# Fitting a nanobody to a cysteine hydrolase

The nanobody studied here covers a patch of a cysteine hydrolase made of a short helical stretch, the loop leading into it and part of a second loop nearby. Leucines, prolines and a phenylalanine share this surface with polar and positively charged side chains.

Target sequence: MTKILLLIDFINEIVHEDGKLAKRGYLEFIRKNNTFINLKKLIQKARDFKIMIINIKVGFSEDYKEAPLNSPLFGLVKKFNALKLDTWATDFHSELEIMEGDKIIIKHRVSAVYGTQLLPTLRALSVDHVYIAGVATDLAVQTTARELHDMDFRITIVEDCCAAANYEDHKATLFTINKIAEIVKVNDLVFN

Starting nanobody: QVQLQESGGGLVQPGGSLRLSCAASGDISNFNYVGWYRQAPGHQRELVAVKASYTIAMYTESVKGRFTISRDNARKMVYLQMNSLKPEDTAVYYCNAEQVVTRGGQQTRIEYWGQGTQVTVSS

On the target, the helical part includes L73, G75, L76, K79 and F80, the preceding loop runs from A67 to P72, and the second loop carries L21 and R24. Numbering is sequential along each chain and follows no antibody scheme.

None of these nanobodies has been made or assayed, so every structure and outcome is a computed prediction. Each variant is built from, and compared with, the best design so far, called the parent.

## E98L

What happens when a CDR3 glutamate becomes leucine?

Result: Predicted binding is far weaker. In the parent, E98 forms a salt bridge with target K79. Leucine has no charge to offer that lysine, which probably explains the loss, although the variant cannot be placed reliably on the target.

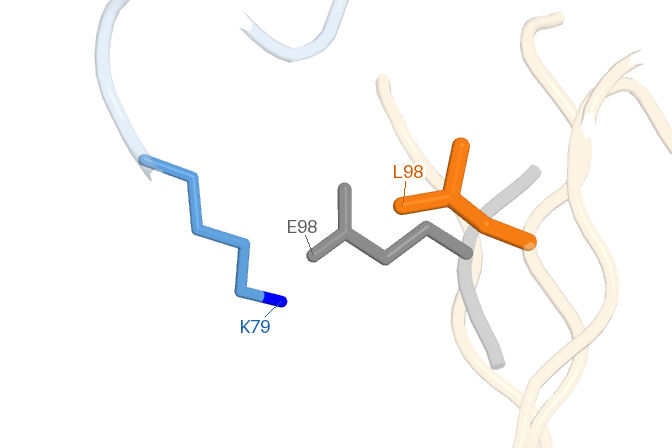
E98L beside target K79, with the old side chain in gray, the new one in orange and the target in blue. Dashes in these pictures mark polar contacts in a single prediction; the description keeps to bonds found in a majority of the models.

## R109V

Does it matter if an arginine in CDR3 shrinks to valine?

Result: Predicted binding is about the same, and the parent stays. R109 rests against target L69 and hydrogen-bonds to the G75 backbone, but also brings its positive charge near K79. Valine makes no lasting contact, and binder Y37 and L47 lose their contacts with K79. Relief from repulsion may offset these losses.

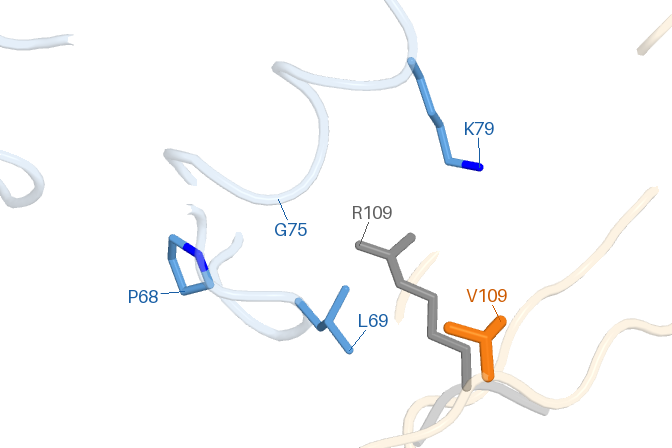
R109V with target P68, L69, G75 and K79.

## Y33G/I56R/Y59R/R109S

How does the nanobody fare with mutations in all three CDRs?

Result: It underperforms badly in silico, with no dependable binding geometry. The parent's Y33 hydrogen-bonds to the backbone of target L69 and S71 and lies against G75 and L76, while binder I56 meets P72 and L73. Glycine removes the ring, and arginine puts a charge by nonpolar residues. Either could hurt, but the four mutations cannot be separated.

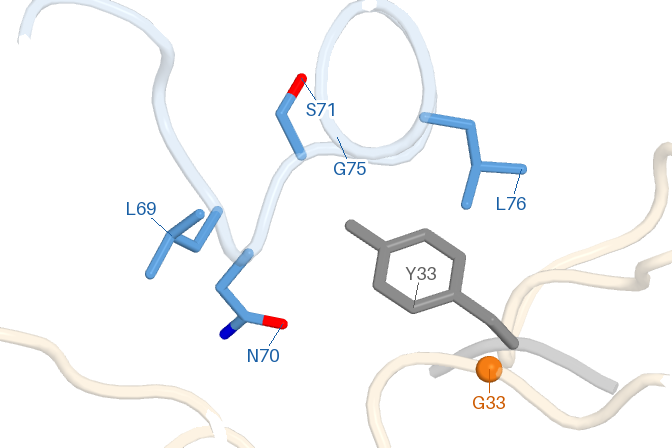
Y33G with target L69, N70, S71, G75 and L76.

## Q107S/R109H

What do two shorter polar side chains do in CDR3?

Result: The calculation strongly disfavors the pair and finds no convincing pose. Q107 only grazes target L69 and N70, and R109 has already proved replaceable by valine, so the parent's contacts do not explain so large a drop.

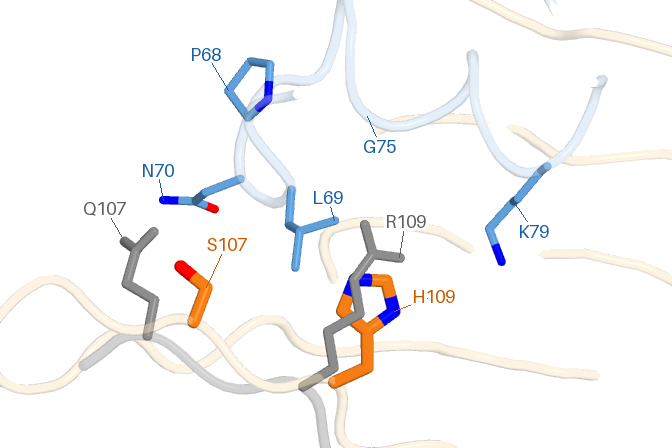
Q107S/R109H with target P68, L69, N70, G75 and K79.

## Y54G/E111D

What follows from removing a CDR2 ring and shortening a CDR3 acid?

Result: This variant outperforms the parent in silico and takes its place. Neither original residue holds a steady contact, and afterward G54 merely brushes target P72. Nearby, binder I56 gains contact with target R24, while A52 loses contact with L76. Glycine may let CDR2 settle differently, but neither mutation is tested alone.

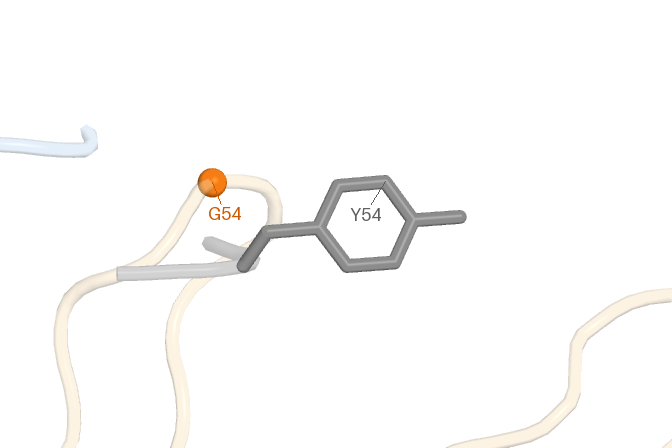
Y54G, with the old binder laid onto the new pose and no target residue near enough to draw.

## Y33F/V50I/A52G/S53R

How does dropping a CDR1 hydroxyl combine with three mutations in CDR2?

Result: The variant is expected to be a much weaker binder, and its placement is uncertain. Phenylalanine cannot make Y33's hydrogen bonds to the target backbone. In the parent, V50 sits against target L76 and F80 and A52 against P72, so resizing both may spoil a close fit. No single mutation can be blamed.

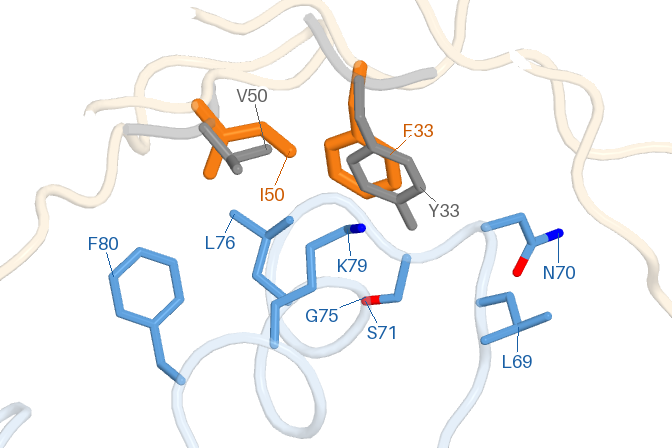
Y33F/V50I with target residues including L69, S71, L76 and F80.

## Q107E

What if a CDR3 amide becomes an acid of similar size?

Result: Predicted binding is weaker. Where Q107 only skims target L69 and N70, glutamate presses against L69 and hydrogen-bonds to its backbone. These added contacts do not account for the outcome, though stripping water from a charged group may cost more than they return.

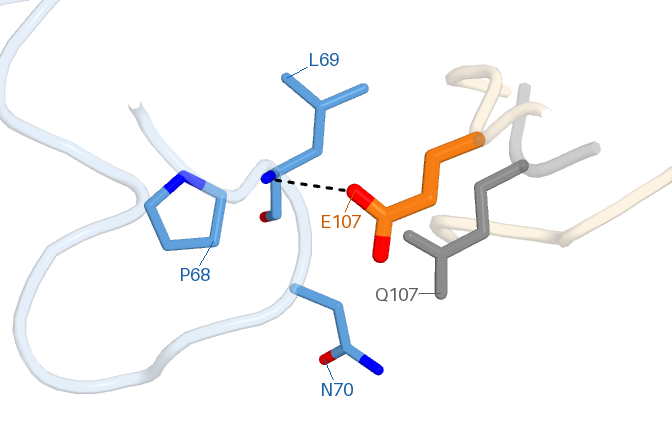
Q107E with target P68, L69 and N70.

## N32H/Y59N/E98D/R109D

How do two CDR3 aspartates fare alongside mutations in CDR1 and CDR2?

Result: The combination is disfavored by the calculation. D98 keeps the salt bridge to target K79, and D109 removes the positive charge beside it. However, H32 leans on target N70 without the hydrogen bond that N32 makes, and binder I56 trades R24 for P72 and L76. The lost bond may contribute, but the cause is not isolated.

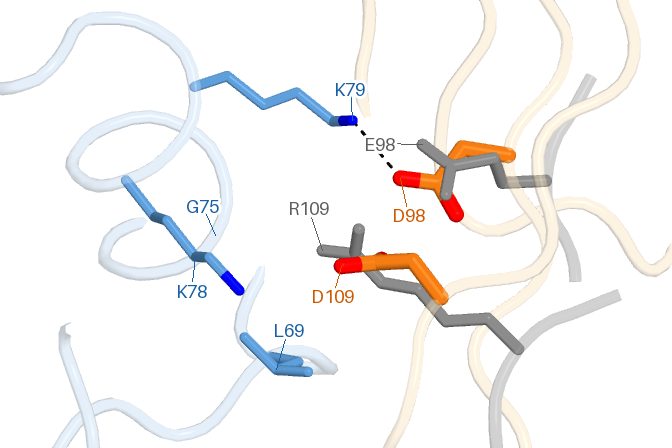
E98D/R109D with target L69, G75, K78 and K79.

## A57S

Does adding a hydroxyl to a CDR2 alanine make a difference?

Result: The variant is about level with the parent in silico and is not kept. Neither side chain has a persistent contact with the target here, which fits the neutral outcome.

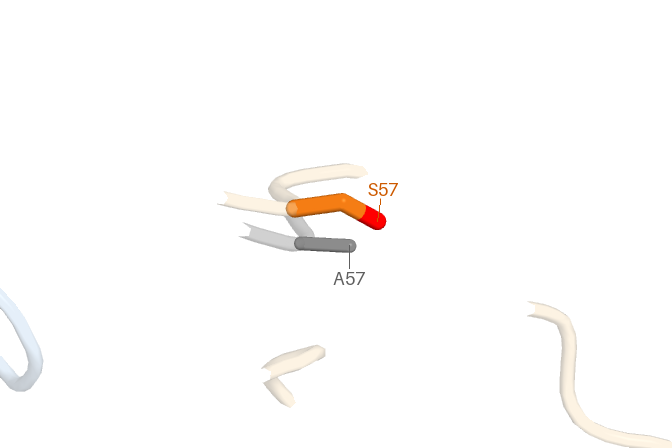
A57S, with no target residue near enough to draw.

## M58F

What happens when a CDR2 methionine becomes aromatic?

Result: A far weaker binder is expected. M58 lies against target L76 and F80, and phenylalanine keeps both contacts while also reaching R24, which binder I56 no longer touches. The contacts alone do not explain the drop. A flexible chain may simply fit this space better than a rigid ring.

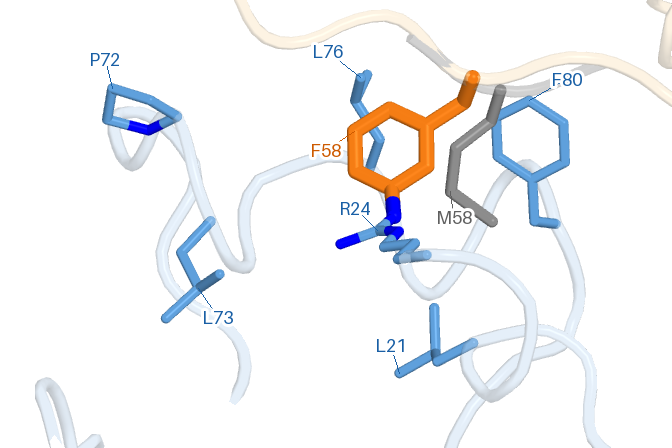
M58F with target L21, R24, P72, L73, L76 and F80.

## A52L/V100I/Q107F/T108I

What does extra hydrophobic bulk do in CDR2 and CDR3?

Result: The variant underperforms by a wide margin in silico and has no trustworthy pose. In the parent, the small A52 and V100 already touch the target loop, at P72 and at L69 and N70 respectively. Larger side chains may crowd it, though any of the four mutations could be responsible.

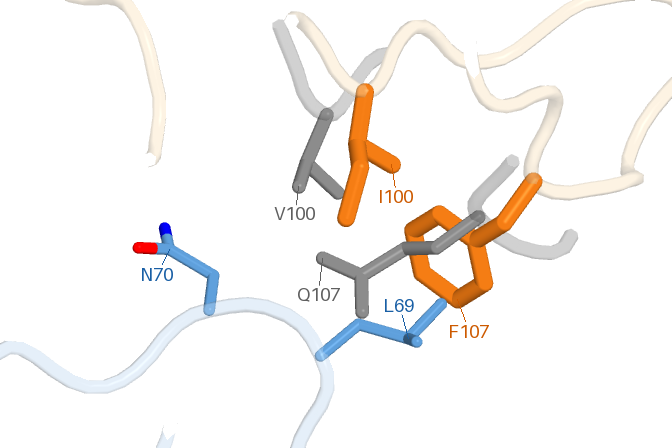
V100I/Q107F near target L69 and N70, with the variant laid onto the parent's pose.

## S53T/E98R/T108D/R109K

How does the design respond to rearranged CDR3 charges and a threonine in CDR2?

Result: Predicted binding falls sharply, and no clear binding mode emerges. E98R replaces the salt-bridge partner of target K79 with a like charge, while position 109 stays positive. Repulsion is a plausible cause, and E98L also suggests a need for the acid, but three other mutations come along.

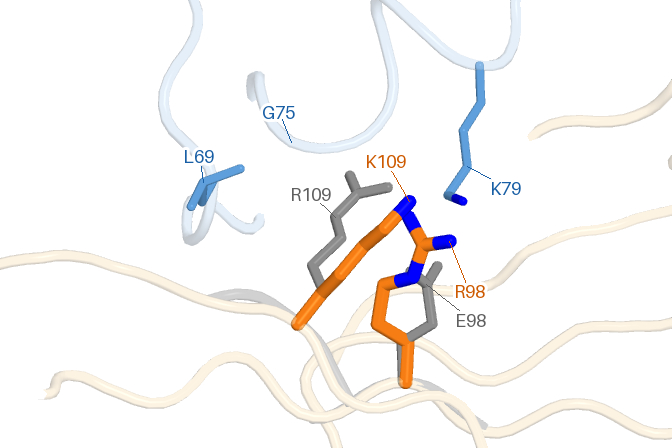
E98R/R109K near target L69, G75 and K79, with the variant laid onto the parent's pose.

## Y33L

What if leucine replaces the CDR1 tyrosine?

Result: The calculation heavily disfavors it and cannot settle on a pose. Leucine is hydrophobic, but lacks both the flat ring that covers target G75 and L76 and the hydroxyl that reaches the L69 and S71 backbone. This variant alone cannot tell which matters more.

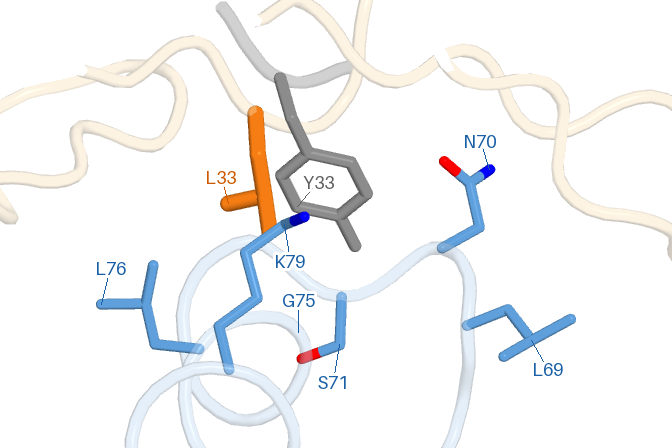
Y33L with target L69, N70, S71, G75, L76 and K79.

## I28L/Y33F/I56L/A57S

What is the effect of four conservative mutations across CDR1 and CDR2?

Result: Predicted binding is stronger, and this variant becomes the parent. F33 gives up the tyrosine's hydrogen bonds but nestles against target P72 and K79 as well as G75 and L76. L56 keeps target L73 and leaves R24, which now forms a backbone hydrogen bond with binder S57. L28 has no regular contact.

Elsewhere, binder M58 reaches target L21, Q107 engages L69, and N32 loses its bond to N70. The hydroxyl at position 33 thus appears dispensable, but the gain belongs to the set: A57S alone is neutral, and Y33F also occurs in a disfavored combination.

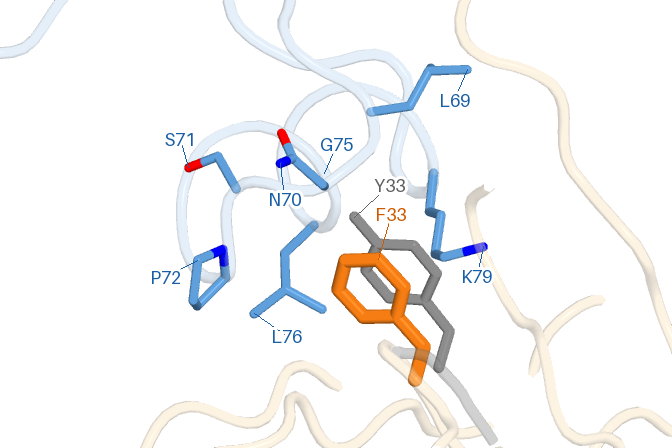
Y33F with target residues including P72, G75, L76 and K79.

## F33K

How does lysine compare with the new CDR1 phenylalanine?

Result: It greatly underperforms in silico, leaving the pose unresolved. The ring that spans target P72, G75, L76 and K79 gives way to a flexible, positive chain, probably a poor match for a largely nonpolar spot bordered by another lysine.

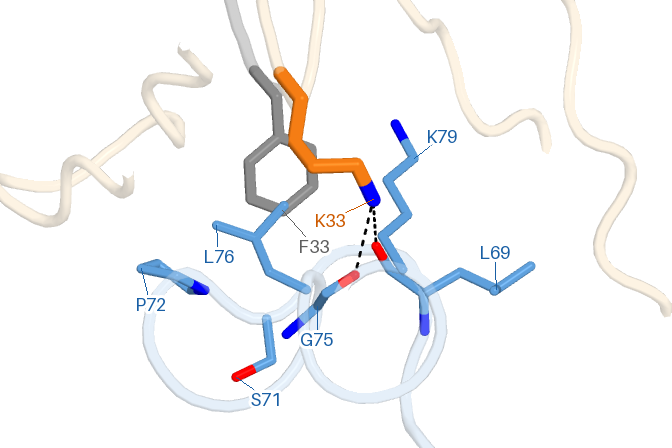
F33K with target L69, S71, P72, G75, L76 and K79.

## L56G/Y59Q

What comes of making two CDR2 side chains smaller?

Result: The variant is expected to be a weaker binder. Glycine loses L56's contact with target L73, while position 59 only grazes F80 either way. Binder F33 also slips from target P72 and K79, and V50 from K79. Losing the leucine seems the likelier cause, although it is not tested separately.

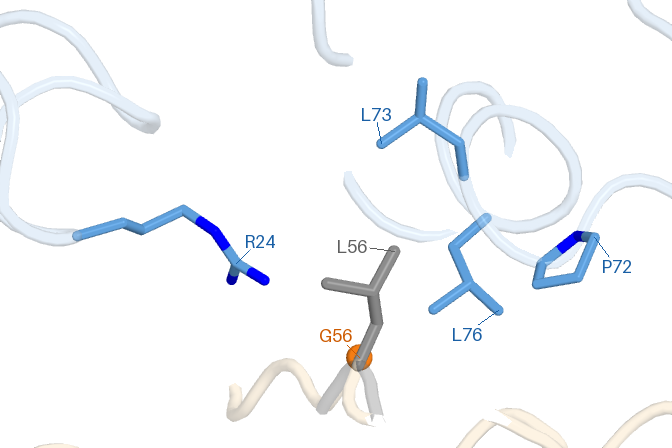
L56G with target R24, P72, L73 and L76.

## R109P

What happens when proline replaces the arginine in CDR3?

Result: The calculation strongly favors this variant, which becomes the parent. In the preceding parent, R109 offers only a like charge near target K79. Proline removes that charge and rests against L69. Valine also removes it, with no gain in an earlier parent, so the benefit may depend on proline's contact or its stiffening of the loop.

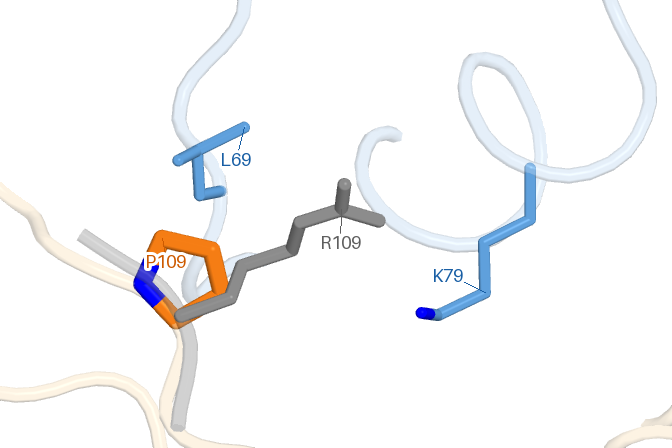
R109P with target L69 and K79.

## N32D/F33K/A52G/Y59F

How do neighboring opposite charges in CDR1 fare with two small trims in CDR2?

Result: Predicted binding is much weaker. K33 hydrogen-bonds to the backbone of target L69 and G75 but loses the ring's contact with P72, and G52 gives up most of alanine's contact with P72 and L76. Binder L47 and V50 leave target K79, and S57 loses its bond to R24. The outcome agrees with F33K alone, though the other mutations may add to it.

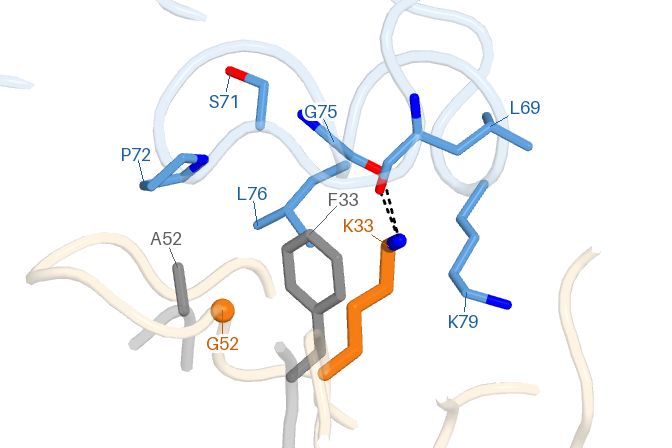
F33K/A52G with target L69, S71, P72, G75, L76 and K79.

## The final design: I28L/Y33F/Y54G/I56L/A57S/R109P/E111D

The best design combines Y54G/E111D, I28L/Y33F/I56L/A57S and R109P. It far outperforms the starting nanobody in silico, and its interface is modelled with confidence.

Final sequence: QVQLQESGGGLVQPGGSLRLSCAASGDLSNFNFVGWYRQAPGHQRELVAVKASGTLSMYTESVKGRFTISRDNARKMVYLQMNSLKPEDTAVYYCNAEQVVTRGGQQTPIDYWGQGTQVTVSS

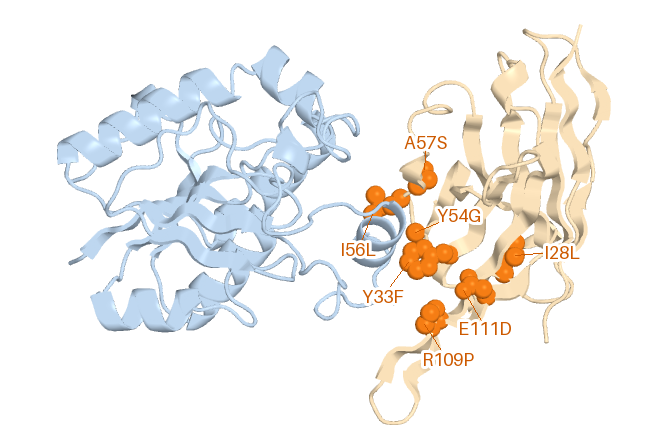
The final complex, with the target in pale blue, the binder in pale orange and side chains that differ from the start as orange spheres.

## What this target wants from a binder

The predictions favor a close nonpolar fit over the target helix. An aromatic ring at binder position 33 covers target G75 and L76, with no apparent need for a hydroxyl. Around it, binder L47, V50, A52, L56 and M58 supply aliphatic or flexible side chains for target P72, L73, L76 and F80.

They also favor an acid at binder position 98 to pair with target K79, and proline at 109 against L69. At the edges, binder V100 and a neutral Q107 hold target L69 and N70, while S57 makes a backbone hydrogen bond with R24.

The single mutations argue against removing the acid at 98, putting leucine or lysine at 33, or introducing phenylalanine at 58 or glutamate at 107. Combinations suggest, less firmly, keeping alanine at 52 and a branched hydrophobic residue at 56. Extra contacts alone do not ensure stronger predicted binding, as the calculations seem to favor side chains whose shape and charge suit their place.